# Side-chain replacements in a nanobody designed against a Moraxella Fis-like protein

The starting design was a 126-residue nanobody modelled against the helices of a putative Fis-like DNA-binding protein from Moraxella.

Starting nanobody: QVQLQESGGGLVQAGGSLRLSCAASGRTSSIAFMGWYRQAPGKEREFVATIGYFGTTNYADSVKGRFTISRDNAKNTVYLQMNSLKPEDTAVYYCAALRPPPRGTPVYDESNVAYWGQGTQVTVSS

Target: MMTPTPPIQETTPLHDEVKKAVESYLMHLNGENTTSMYEIFLHEFEKPLLVAVMKHTRNNQSKAAQMLGLNRGTLRTKLKTHGLL

Predicted starting complex, target first:
Amino acid sequence: MMTPTPPIQETTPLHDEVKKAVESYLMHLNGENTTSMYEIFLHEFEKPLLVAVMKHTRNNQSKAAQMLGLNRGTLRTKLKTHGLL
Amino acid sequence: QVQLQESGGGLVQAGGSLRLSCAASGRTSSIAFMGWYRQAPGKEREFVATIGYFGTTNYADSVKGRFTISRDNAKNTVYLQMNSLKPEDTAVYYCAALRPPPRGTPVYDESNVAYWGQGTQVTVSS
């Protein structure tokens, strides 16, 4: 009696999901001008990267900074902004 | 200008649940996050939860695991689902709209709040 293999779930490429999010945001603006869009996107998309790397290093900031290619001061500033410190 | 309209407060017994709503209207192009703050009698207002347009969340440690913030971008509305309520959660809850933070300042720092709602009372009886 053969055990069934679970189906492989199709994943949507990350760049497509980002494109959809950006297009949705631009439609939400409904013609309003914005000067903050880069910072808005940066804060929301950067956080999951930092969370994942900090978890991987068990909260070792020096190792996380090395892995990210950031100096420790820069990493610490980013962690503080995202409520991770 | 942005107008924030809160609803859903009330009286509930400990262990119970409430759902708060906050509808935003007006010019929101400079708003990065929306969220909830609360103030108990005789205490300073404190951060509860924030959510960004794309779903990034922050929670105060005191509510983590019990409260869930969500948003419906089509309605420009944020929600706070409050479960397992305790008497210590009794407070006026304020909806807030936040600008992007300066670097090194937490997203939820009150200095980032551009607009406040009028507040809704939540009372949790023991």

The nanobody's CDR2 loop sat centrally, with residues 53 to 56 hydrogen-bonding to target Glu44 and Phe54 resting among target Ala21, Tyr25, Phe41 and Phe45. CDR1 reached the target loop around Glu32, and CDR3 lay by target Thr81. Numbering is sequential along each chain and follows no antibody scheme.

All structures and binding effects described here were computed, and none was measured at the bench. Each step modified the best design so far, called the parent.

## Step 1. S29H/G55K/P101Q

S29H/G55K/P101Q gave a predicted loss and was discarded. Binder Ser29 had hydrogen-bonded along target residues 32 to 34, whereas the larger His29 bonded to target Tyr25 and His28. Binder Lys55 kept only the existing backbone bond to target Glu44, and Gln101 gave up proline's packing against target His43 and Thr81. Either flank could have contributed to the loss.

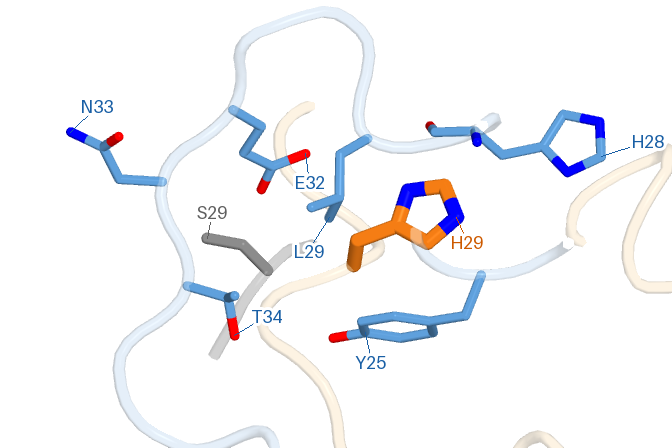
S29H, with the old side chain gray, the new one orange and target residues, including Tyr25, His28 and Glu32, blue. Here and below, any dashes link polar atoms that lie close in one sampled model; the discussion ignores those that don't recur across predictions.

## Step 2. I31L/N58D

I31L/N58D left predicted affinity essentially unchanged, so the parent stayed. Binder position 31 had little target contact with either side chain. Binder Asp58 turned asparagine's hydrogen bond to target Lys47 into a salt bridge, whose benefit may have been offset by the cost of stripping water from the charges.

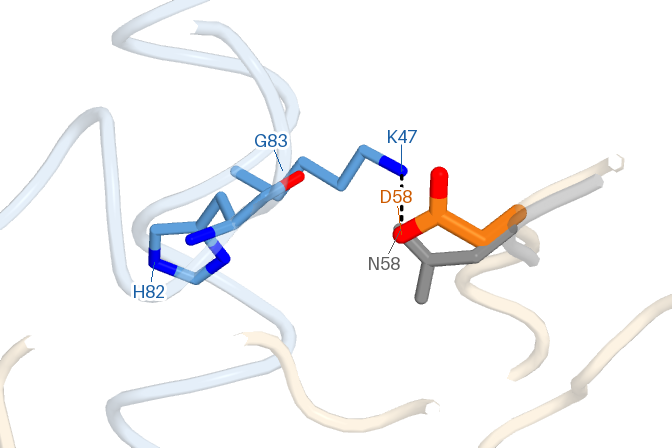
N58D beside target Lys47, His82 and Gly83.

## Step 3. F33H/V107L

F33H/V107L underperformed the parent in silico and was dropped. Binder His33 rested against target Glu44, which phenylalanine had only grazed. Binder Leu107 kept the backbone pairing with target Thr81 and also reached target His43. These added contacts did not explain the loss.

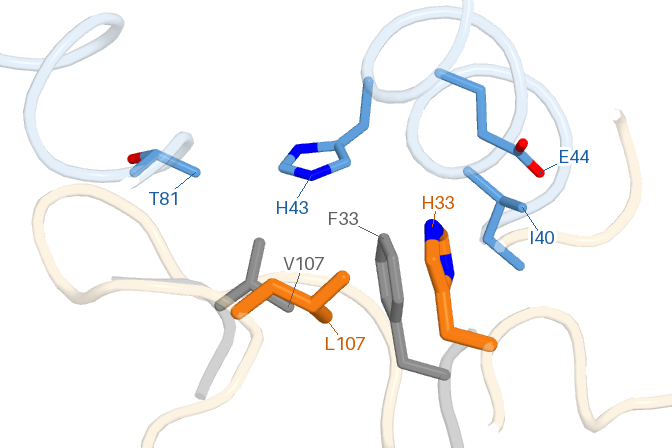
V107L and F33H with target Ile40, His43, Glu44 and Thr81.

## Step 4. S29T/N58W

Predicted affinity increased with S29T/N58W, which became the parent. Where binder Asn58 had bonded only to target Lys47, Trp58 lay against both Lys47 and His82 and hydrogen-bonded to the histidine. An indole suits such a site, offering a broad face for lysine's carbon chain as well as a hydrogen-bond donor. Binder Thr29 touched target Leu29 and Glu32 but lacked serine's hydrogen bonds. Neither replacement was tested alone.

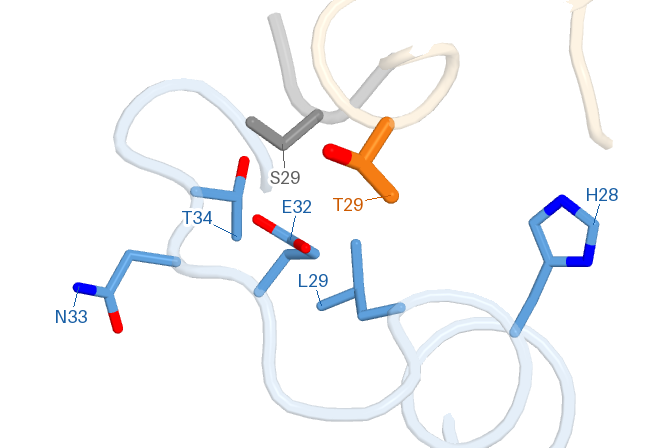
S29T near target His28, Leu29, Glu32, Asn33 and Thr34.

## Step 5. T56Y/T57Y/P100Y

The predicted effect of T56Y/T57Y/P100Y was strongly negative, and the parent was retained. Binder Thr56 had bonded to target Glu44 through both hydroxyl and backbone; Tyr56 kept only the backbone bond. Binder Tyr57 preserved its backbone bond to target Lys47, while Tyr100 traded proline's contacts with target Ser36 and Ile40 for Glu39 and His43. Binder Trp58 also lost target His82, suggesting that the added bulk had unsettled CDR2.

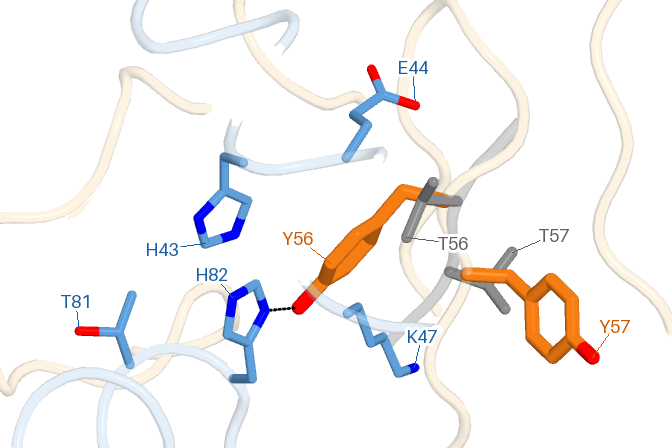
T56Y and T57Y with target His43, Glu44, Lys47 and His82.

## Step 6. A32W/F33R/W58E

A32W/F33R/W58E produced a large predicted loss and was set aside. In the parent, binder Ala32 had touched target Ile40, Phe33 had met target Glu44, and Trp58 had covered target Lys47 and His82. The variant could not be placed reliably on the target, so its contacts could not be interpreted.

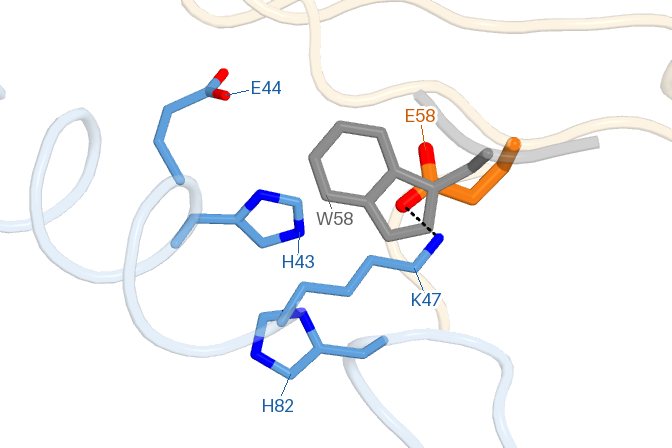
W58E with target His43, Glu44, Lys47 and His82.

## Step 7. T29K/W58H/Y108Q

Predicted affinity decreased sharply with T29K/W58H/Y108Q, which was not kept. Binder Lys29 added hydrogen bonds to target Tyr25, His28 and Glu32. However, binder His58 only skimmed target Lys47 and His82, and Gln108 nearly lost tyrosine's contact with target Gly83. The new CDR1 bonds apparently could not make up for the lost aromatic packing.

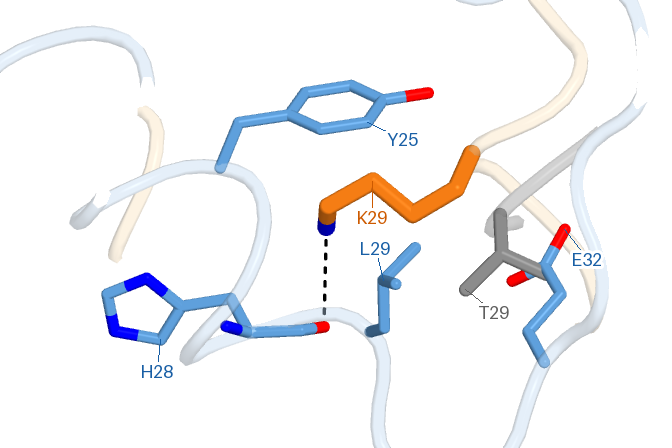
T29K among target Tyr25, His28, Leu29 and Glu32.

## Step 8. T29I/P100T

T29I/P100T roughly matched the parent in silico and was not adopted. Binder Ile29 extended threonine's packing to target His28. Binder Thr100 hydrogen-bonded to target Ser36 and touched Glu39, but left Ile40. These exchanges may have been minor or may have cancelled.

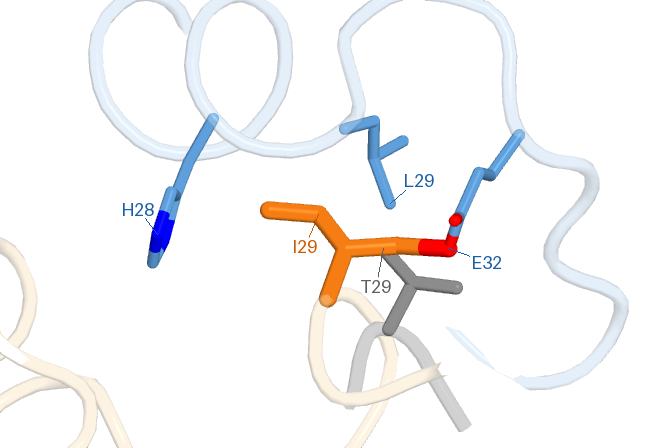
T29I beside target His28, Leu29 and Glu32.

## Step 9. A32E/Y53F

A32E/Y53F brought a predicted gain and was carried forward. Binder Glu32 retained alanine's contact with target Ile40 and was long enough to hydrogen-bond to target Tyr25. Binder Phe53 stayed against target Tyr25 and His28 and added Ser24. The tyrosine hydroxyl was thus apparently dispensable in this setting, although the gain could not be divided between the two replacements.

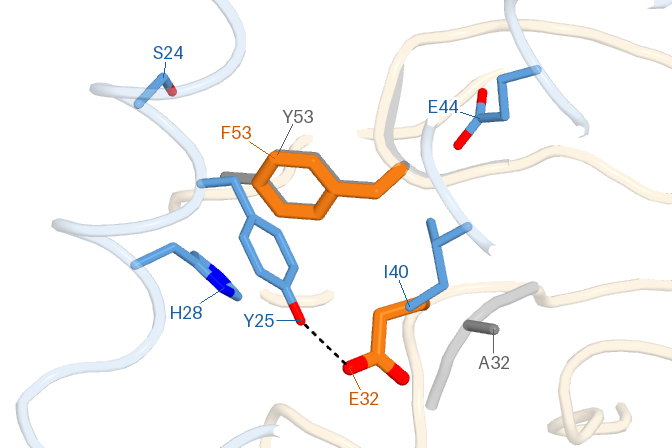
Y53F and A32E with target Ser24, Tyr25, His28, Ile40 and Glu44.

## Step 10. P100Y/R103E

P100Y/R103E had a negative predicted effect, leaving the parent in place. Binder Tyr100 spread from proline's contact with target Ile40 onto Glu39 and His43, without forming a hydrogen bond. Binder Glu103 touched target Thr77, where arginine had merely brushed Thr81, but made no salt bridge. Bringing polar groups to the interface without partners may have been costly.

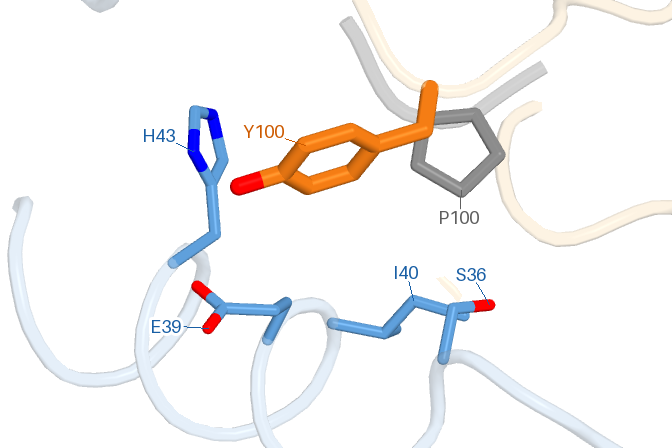
P100Y near target Ser36, Glu39, Ile40 and His43.

## Step 11. F33K/P100Y/R103E

F33K/P100Y/R103E outperformed the parent in silico and replaced it. Binder Phe33 had occupied target Ile40 and Glu44, whereas Lys33 hardly met the target. Binder Tyr100 now covered target Ile40, His43 and Glu44 and hydrogen-bonded to that glutamate. Binder Glu103 formed a salt bridge with target Lys78, despite lying near target Glu46, and binder Arg27 formed one with target Glu32.

Only F33K distinguished this variant from step 10, so it reversed the outcome in this background. It plausibly did so by vacating space for Tyr100.

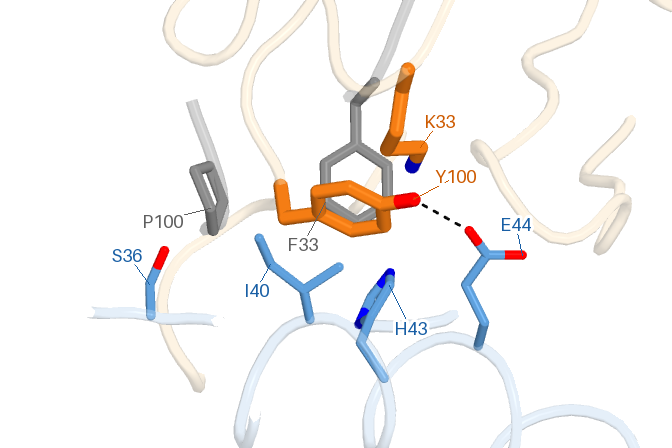
P100Y and F33K with target Ser36, Ile40, His43 and Glu44.

## Step 12. T56S/W58N/L98Q

With T56S/W58N/L98Q, predicted affinity decreased and the parent stood. Binder Ser56 kept a side-chain bond to target Glu44 but lost threonine's other bonds and packing. Binder Asn58 hydrogen-bonded to target Lys47 and His82 without covering them as tryptophan had. Binder position 98 made no consistent contact before or after, which pointed to reduced CDR2 packing as a likely cause.

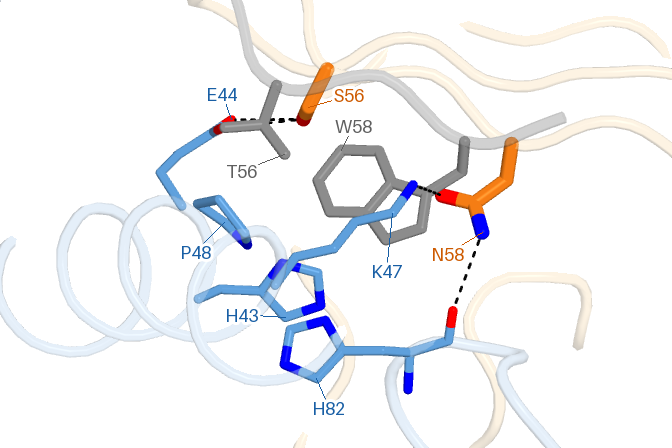
W58N and T56S beside target His43, Glu44, Lys47 and His82.

## Step 13. F54M/Y100W

A large predicted loss followed F54M/Y100W, and the pair was rejected. Binder Met54 still reached target Ala21 and Phe41 but lost Tyr25. Binder Trp100 covered the same residues as tyrosine without the hydrogen bond to target Glu44. The ring at 54, the hydroxyl at 100 or both probably supplied something that hydrophobic bulk alone could not.

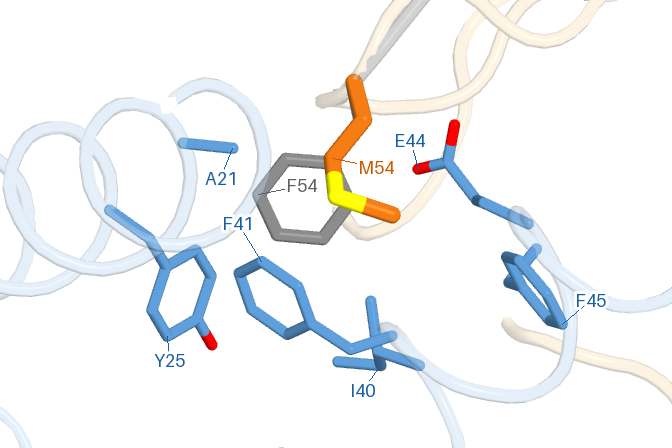
F54M among target Ala21, Tyr25, Phe41, Glu44 and Phe45.

## Step 14. T28H/T29L

The predicted effect of T28H/T29L was about neutral, and the parent remained. Binder His28 bonded to target His28 and Glu32, where threonine had made only glancing contact. Binder Leu29 exchanged threonine's hydrogen bonds for a backbone bond to target Glu32 and packing along target Leu29, Glu32 and Thr34. Fuller contact at this edge brought no evident benefit.

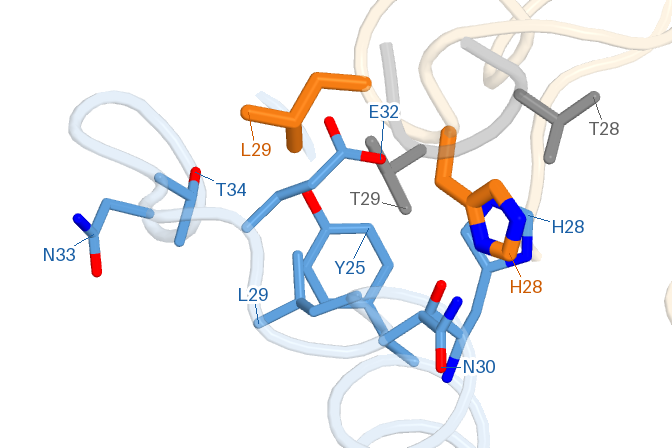
T29L and T28H near target His28, Leu29, Asn30 and Glu32, with the old binder laid onto the new pose.

## Step 15. T56S/W58N

T56S/W58N underperformed by a wide margin in silico and was discarded. Binder Ser56 scarcely reached target Glu44 and Lys47, which threonine had held closely, and Asn58 again offered hydrogen bonds in place of tryptophan's packing. This agreed with step 12 in favoring the parent's pair. Why the loss was larger without L98Q, which made no steady contact, was unclear.

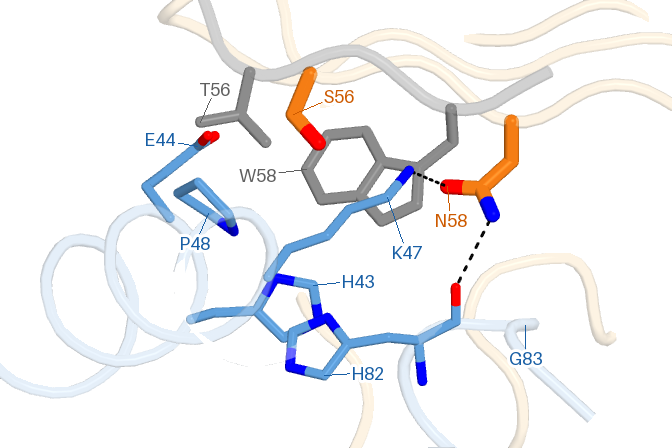
W58N and T56S with target Glu44, Lys47, His82 and Gly83.

## Step 16. R27Y/E32Y

R27Y/E32Y greatly decreased predicted affinity and was not retained. Binder Tyr27 touched target Glu32 but could not reproduce arginine's salt bridge. Binder Glu32 had by now only grazed target Ile40, whereas Tyr32 extended across Ile40, His43 and Glu44, possibly competing with binder Tyr100. The CDR1 backbone bonds to target His28 also disappeared.

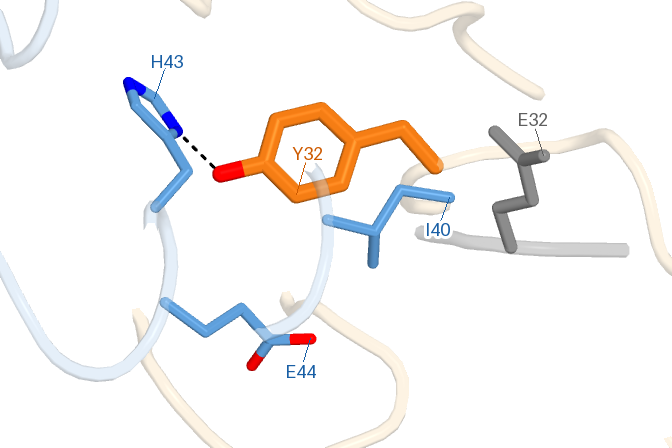
Binder E32Y beside target Ile40, His43 and Glu44.

## The resulting design and the target's preferences

The best design came from step 11 and carried S29T/A32E/F33K/Y53F/N58W/P100Y/R103E. It showed a large predicted gain over the start, with a confidently modelled interface.

Final nanobody: QVQLQESGGGLVQAGGSLRLSCAASGRTTSIEKMGWYRQAPGKEREFVATIGFFGTTWYADSVKGRFTISRDNAKNTVYLQMNSLKPEDTAVYYCAALRYPPEGTPVYDESNVAYWGQGTQVTVSS

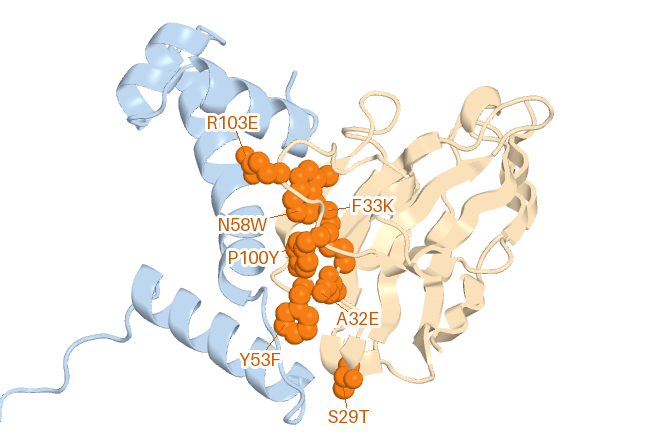
The final complex, with the target pale blue, the binder pale orange and side chains that differ from the start as orange spheres.

The predictions favored a binder that surrounded target Glu44 with hydrogen bonds and packed aromatic rings on either side. In CDR2, this meant phenylalanines at 53 and 54 around target Tyr25, a compact threonine at 56 supplying both hydroxyl and packing, and tryptophan at 58 across target Lys47 and His82. In CDR3, tyrosine at 100 bonding to target Glu44 and an acid at 103 facing target Lys78 were favored together, but only once binder Phe33 had become lysine. In CDR1, binder Arg27 complemented target Glu32, while positions 28 and 29 tolerated some variation.

Because replacements came in groups, most single-position preferences remained inferences. The predictions disfavored combinations that shrank binder Trp58, made Thr56 smaller or bulkier, removed the ring at 54 along with the hydroxyl at 100, or put a large aromatic at 32. Extra contacts at the edges did not compensate for a disturbed CDR2 core.